The target was a STAS domain-containing protein from Streptomyces.

Target sequence: MVPSGGHSYEHVSDQVTVVTVVGDVDVYTAPYLRELLVELVNHGRVYLVLDMTTVDYLDSTGFGVVVSGLKRVRAHDGRMALVVPDERIRKIFRTTGLIKVFHLFDTVEPAVEFLGREASGVHG

Starting nanobody, numbered sequentially along the chain: QVQLVESGGGLVQAGDSLRVSCAGSGFTFSDSVLGWFRQAPGKEREFVASIYSNGRTNYADSVRGRFTISRDNAESMMYLQMNSLKPEDTAVYYCAADPFPVDDEEFSGFYFYWGQGTQVTVSS

Folding the sequences together gives this model.
Amino acid sequence: MVPSGGHSYEHVSDQVTVVTVVGDVDVYTAPYLRELLVELVNHGRVYLVLDMTTVDYLDSTGFGVVVSGLKRVRAHDGRMALVVPDERIRKIFRTTGLIKVFHLFDTVEPAVEFLGREASGVHG
Amino acid sequence: QVQLVESGGGLVQAGDSLRVSCAGSGFTFSDSVLGWFRQAPGKEREFVASIYSNGRTNYADSVRGRFTISRDNAESMMYLQMNSLKPEDTAVYYCAADPFPVDDEEFSGFYFYWGQGTQVTVSS
């Protein structure tokens, strides 16, 4: 396992990977998340659920890593879904307009099922 | 409902000038990095010009000195003034927008949104 600053991942299907983000995502921890996402994409994992269920805080550096992660998977014809049940964090995505480019979910299972459909090419 | 709509394309003679326009809606235009790309028949789409929110511009070598990109944030419009047109400038011209730029050189050329294109034909 690559050191991830407490973040982890699980390949839940042939195509979909769930990345569990642990703790705050800020200038201190964001580099570890970036490296994990880069490694996943480099190994062909381009349908990623970013599980932010336990994230309490996200500064501008953390935002940048999440946006860069989205751009990285999109550049490889993949998709990213976010699990963000915390309304405080969701509000940031709404006020910045990022909700228009991210698929937000309350829980992991619907996000995994959404990406499974995207990976199979059912998306129009 | 993000839209980018190009207009102003047409048929012109070599040496002529033409201005193409792009109207943007559904995203924060003033925060966006905006760009023009073109695609000639049988060729890959290529970069033409970009303009950042702070007004900084970049140009492909093939158009530098002849083309000028500009933006009007109040009207959510981007323009490409094309002077001294040559037959090799014949292409479909696309506008593009990235409303979520990141400080990451890997994605300095990434655009989330693309228009439908406007045809520019330069006859000799």

Nothing was measured in the laboratory; every structure and outcome was computed.

As long as F107→N/F112→L was included, the binder was predicted to fall far short of the starting design. Both phenylalanines lay in CDR3, with F107 against target S68, K71 and R72, and F112 against L70, K71 and V101. The variant could not be placed reliably, perhaps because the smaller side chains covered less of this helical surface.

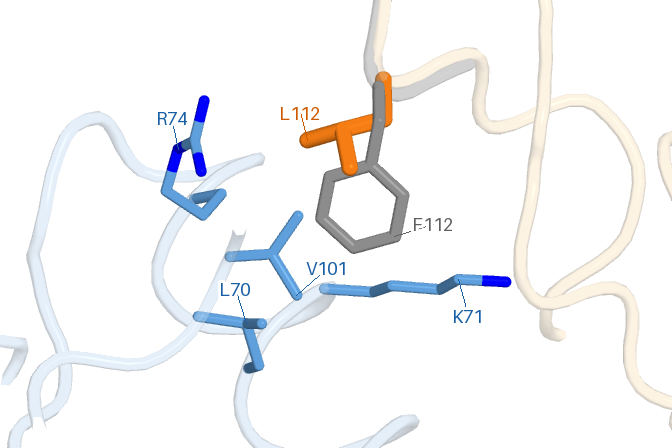
F112→L overlaid on the earlier pose near target L70, K71 and V101, with the old side chain gray, the new one orange and target residues blue. The close-ups each come from a single predicted structure, whose polar contacts are dashed; only those that persist from model to model count as bonds in the text.

D98→W/F110→Q amounted to a large downgrade in predicted binding, with no dependable pose. In CDR3, D98 had formed a salt bridge with target K71, while F110 lay against K71 and R74. Either losing the charge or losing the ring could have been responsible.

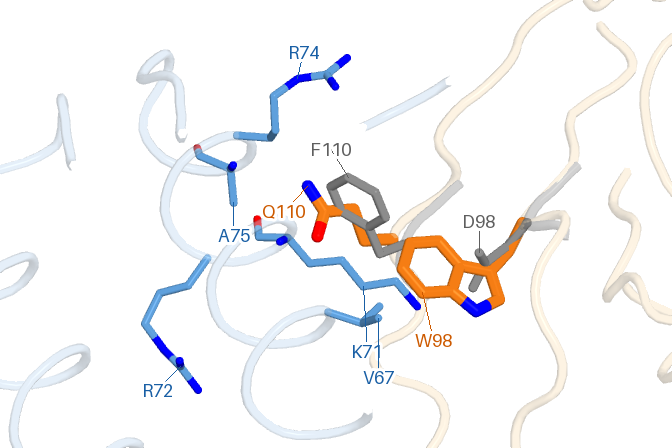
D98→W/F110→Q overlaid on the earlier pose near target K71 and R74.

As a result of V102→T/F107→Y, predicted affinity was gained, and this variant became the current lead. Threonine, similar to valine in shape but bearing a hydroxyl, kept the CDR3 contact with target V67, reached G64 and hydrogen-bonded to S68. Y107 retained K71 and R72 but exchanged S68 for A75, while binder D104 settled against S68. The hydrogen bond plausibly helped, although neither mutation was tested alone.

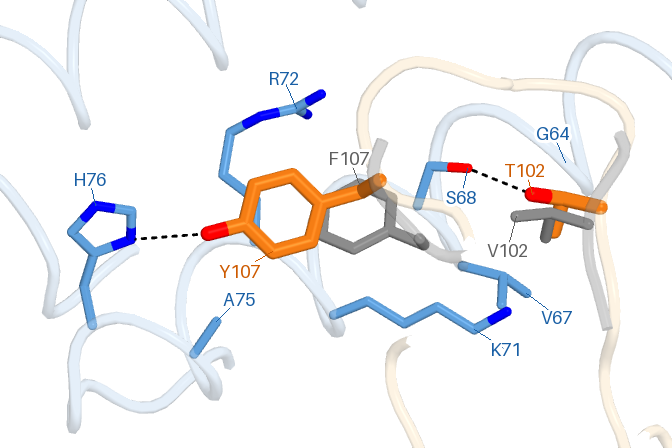
V102→T/F107→Y beside target G64, V67, S68, K71, R72 and A75.

Following F110→W/Y113→F, the binder was expected to bind far less tightly, and its placement became uncertain. In the current lead, F110 rested on target K71, R74 and A75, whereas Y113, at the end of CDR3, only grazed K100 and V101. The bulkier tryptophan may have fitted poorly, but its effect could not be separated from that of the lost hydroxyl.

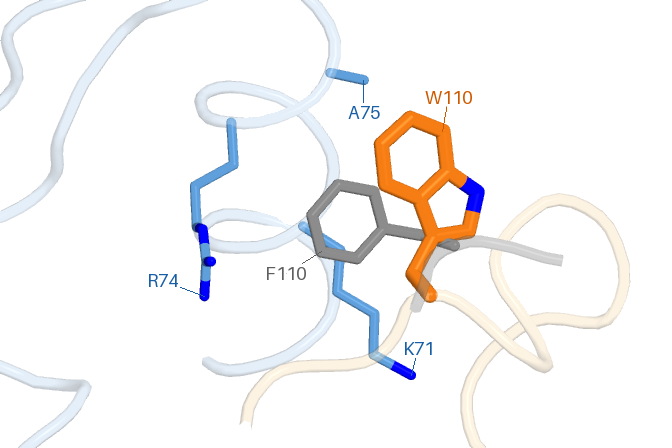
F110→W beside target K71, R74 and A75.

With Y107→L/F112→G included, the binder was predicted to underperform the current lead by a wide margin. The rings had covered target K71, R72 and A75, and L70, K71 and V101, respectively. No convincing complex emerged. Glycine offers no side chain for packing and loosens the backbone, either of which could have unsettled the loop.

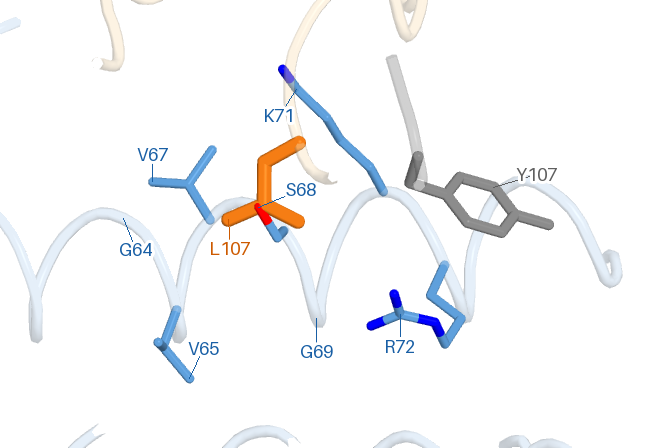
Y107→L overlaid on the earlier pose near target S68, K71 and R72.

F110→D/F112→V represented a steep downgrade in modelled binding and left the pose unresolved. It removed both rings that flanked target K71. Aspartate might seem suited to K71 and R74, but lysine and arginine also have long hydrocarbon stems, and covering these may have mattered more than matching their charge. Valine, meanwhile, offered less reach toward target L70 and V101.

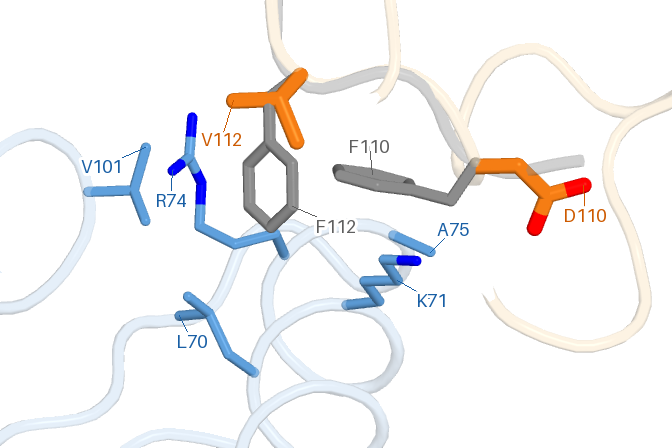
F110→D/F112→V overlaid on the earlier pose near target L70, K71, R74 and V101.

As a result of D104→K/F110→L, much of the predicted affinity was lost, along with any reliable pose. In the current lead, D104 of CDR3 touched target S68 and formed a salt bridge with R72, so lysine probably turned attraction into repulsion. Leucine also took away the flat face that F110 had presented to target K71, R74 and A75.

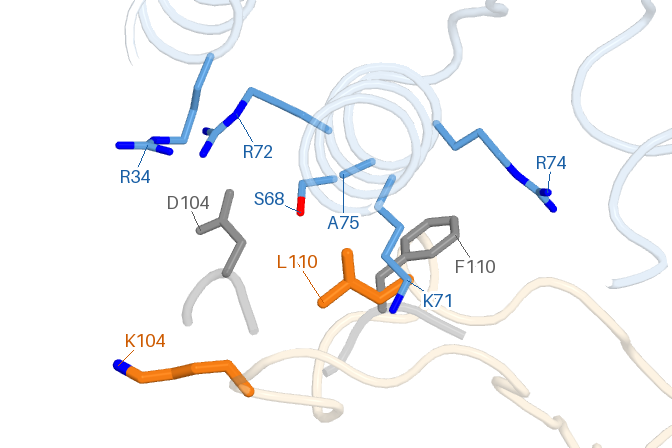
D104→K/F110→L beside target R34, S68, R72 and R74.

Following F100→W, the binder was expected to hold the target less tightly. F100 of CDR3 had nestled against target G97, L98 and V101, with a backbone hydrogen bond to K71. Tryptophan kept that bond and L98 but met F63 and V67 in a shifted pose. Binder F112 gained target V67 and L98, and Y113 bonded to the target's T96 backbone. However, binder T102 left G64 and V67, and G26 in CDR1 lost its backbone hydrogen bond to target K100. The larger ring apparently fitted only at its neighbors' expense.

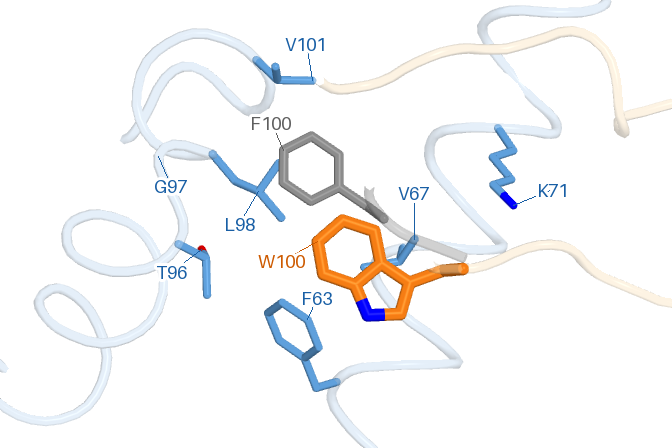
F100→W beside target F63, V67, G97, L98 and V101.

As long as F100→S/Y107→F was present, the binder was predicted to trail the current lead badly, with no settled placement. Phenylalanine at 107 had already been accommodated in the starting design, so suspicion fell mainly on serine, a small polar residue facing the nonpolar patch at target G97, L98 and V101.

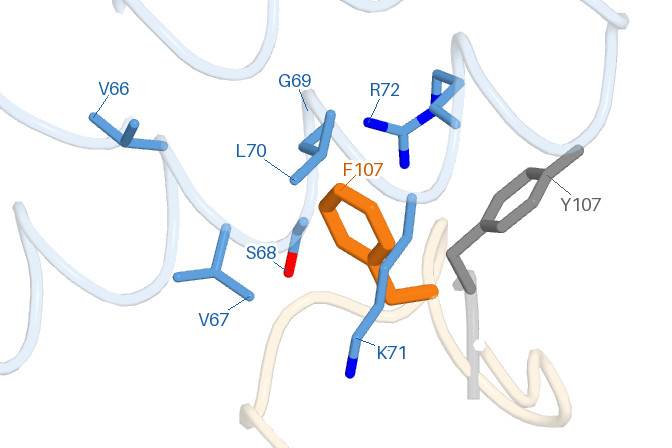
Y107→F overlaid on the earlier pose near target S68, K71 and R72.

D104→L was a major downgrade in predicted binding and yielded no trustworthy complex. Leucine resembles aspartate in shape but cannot form its salt bridge with target R72. This single mutation suggested that the acidic group mattered, and that merely occupying the space beside target S68 was insufficient.

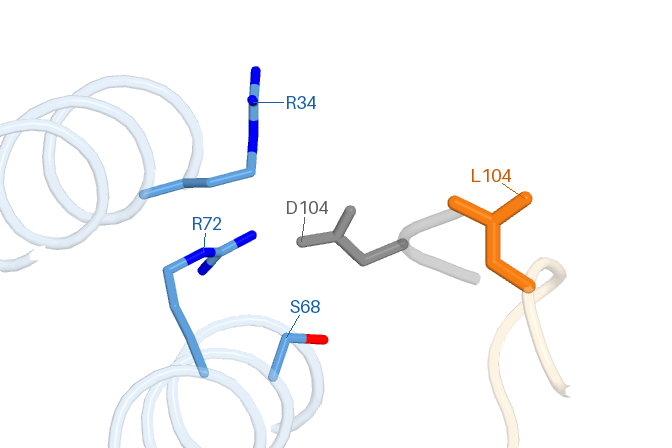
D104→L overlaid on the earlier pose near target R34, S68 and R72.

Through Y107→Q, predicted affinity fell sharply, and the binder could no longer be positioned with confidence. Tyrosine had lain across target K71, R72 and A75. A flexible, polar amide was probably a poor substitute for nonpolar packing along that stretch of helix.

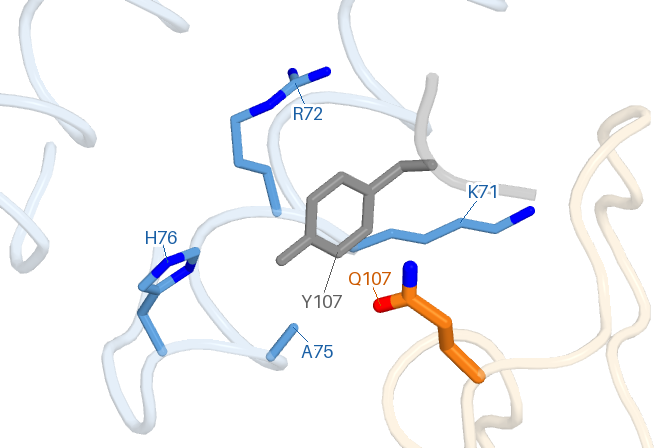
Y107→Q overlaid on the earlier pose near target K71, R72 and A75.

Following F100→L/T102→D, the binder was expected to bind much more weakly, and its pose was indeterminate. Leucine offered less surface than F100 to target G97, L98 and V101. Aspartate brought a charge to where T102 had touched target G64 and V67 and bonded to S68. Burying that charge could have been costly, though either mutation might account for the loss.

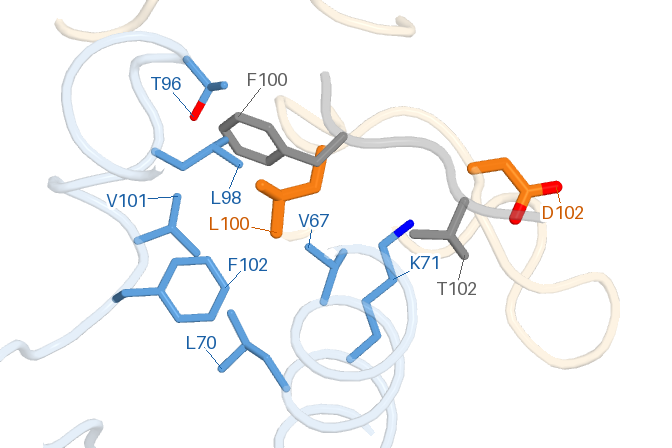
F100→L/T102→D beside target V67, K71, L98 and V101.

With F110→L/Y113→S included, the binder was predicted to perform far below the current lead and had no reliable orientation. Y113 had only brushed target K100 and V101, making the loss of F110 from K71, R74 and A75 the likelier cause. Every replacement of F110 had fared poorly, but always alongside another mutation.

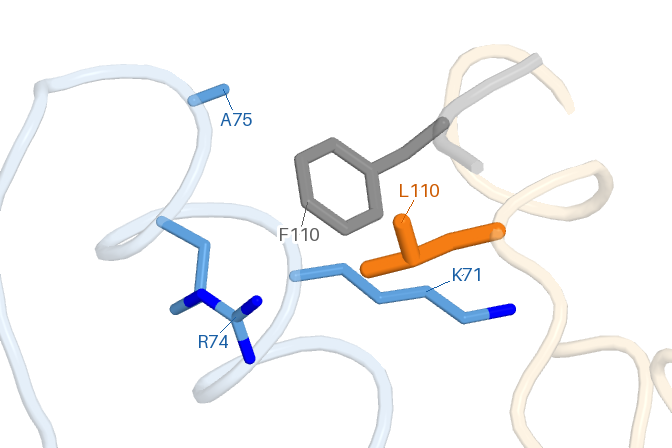
F110→L beside target K71, R74 and A75.

Y107→V/Y113→H amounted to a large upgrade in predicted binding, and this variant became the current lead. V107 kept target K71 and R72, gave up A75 and regained S68, while H113 made only glancing contact with V101. Binder D104 added a salt bridge to target R34. Position 107 evidently needed no ring, and compact, nonpolar valine may have let the loop seat better, although the mutations could not be credited separately.

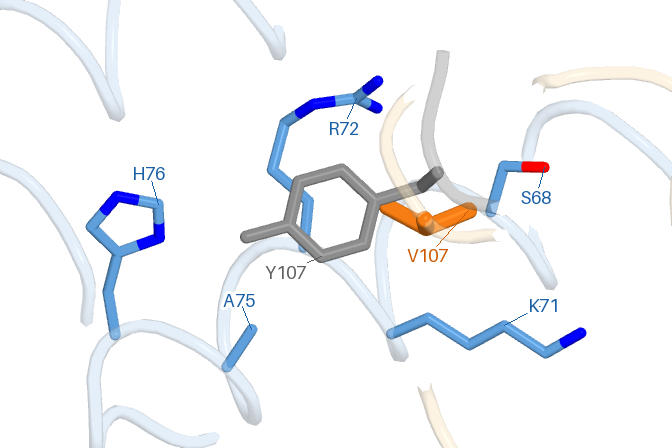
Y107→V beside target S68, K71, R72 and A75.

As a result of F100→A/E106→D, predicted affinity was lost. At CDR3 position 106, the shorter aspartate preserved glutamate's salt bridges with target R34 and R72. A100 kept the backbone bond to target K71 and touched V67 and L98, but no longer reached G97 or V101. Binder P99 gained target L98, while binder G26 lost its bond to K100. The reduced filling at position 100 seemed the more probable cause.

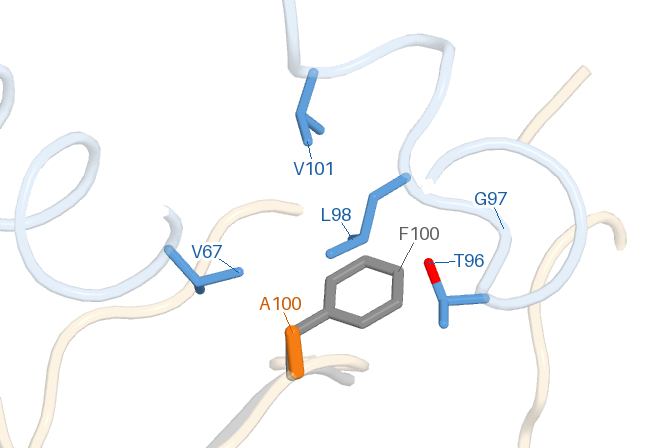
F100→A beside target V67, G97, L98 and V101.

Following D104→W/F112→T, the binder was expected to bind far less tightly, and no credible pose was found. Tryptophan could not reproduce the salt bridges from D104 to target R34 and R72, and threonine was smaller and more polar than the ring that had covered target L70, K71 and V101. Both changes plausibly contributed.

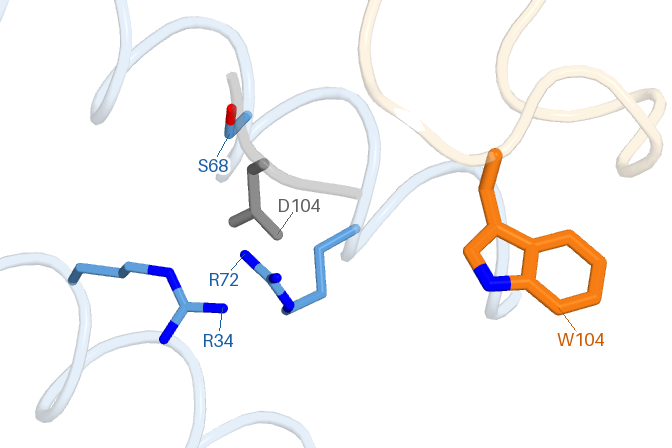
D104→W overlaid on the earlier pose near target R34, S68 and R72.

As long as H113→F was included, the binder was predicted to outbind the current lead, so the mutation was kept. Histidine had scarcely reached target V101, whereas phenylalanine sat firmly against it, probably because a nonpolar ring better suited the valine. In hindsight, this also pointed to tryptophan as the likelier liability in F110→W/Y113→F.

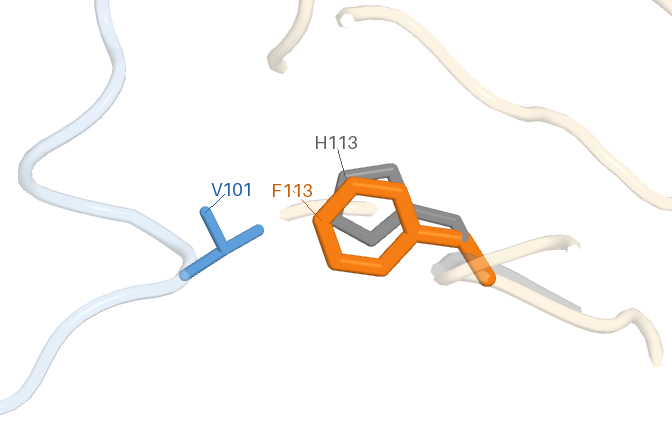
H113→F beside target V101.

The best design overall carried V102→T/F107→V/Y113→F relative to the start. It had a confidently modelled interface and was predicted to bind far better than the starting nanobody.

Final sequence: QVQLVESGGGLVQAGDSLRVSCAGSGFTFSDSVLGWFRQAPGKEREFVASIYSNGRTNYADSVRGRFTISRDNAESMMYLQMNSLKPEDTAVYYCAADPFPTDDEEVSGFYFFWGQGTQVTVSS

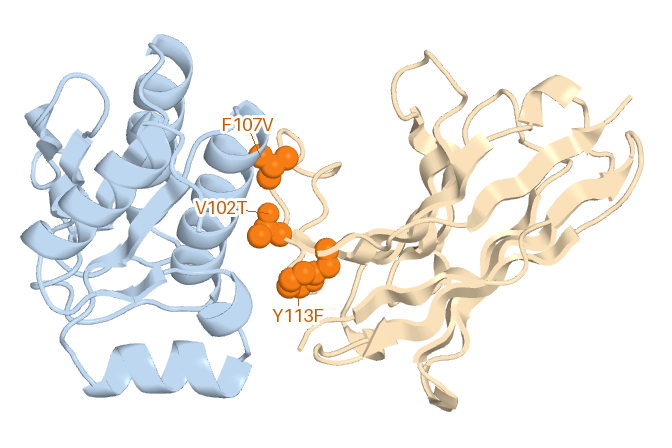
The final complex, with the target pale blue, the binder pale orange and side chains that differ from the start shown as orange spheres.

Taken together, the predictions favored a CDR3 that combined nonpolar packing with well-placed acids. Binder F100 suited the patch at target G97, L98 and V101, where both larger and smaller residues fared worse. F110 and F112 flanked target K71 and extended to R74 and A75 on one side and L70 and V101 on the other, although their importance was inferred only from paired mutations. Phenylalanine at 113 added packing on target V101. The best design placed compact residues along the target helix, with threonine at 102 bonding to S68 and valine at 107 against S68, K71 and R72.

The favored charges were binder D98 opposite target K71, and D104 and E106 opposite R34 and R72, while backbone hydrogen bonds from binder G26 and F100 reached target K100 and K71. The predictions argued against removing the acid at 104, placing a polar amide at 107, or resizing the rings at 100, 110 and 112. They also cautioned against adding acids at 102 or 110, where uncharged side chains supplied the packing.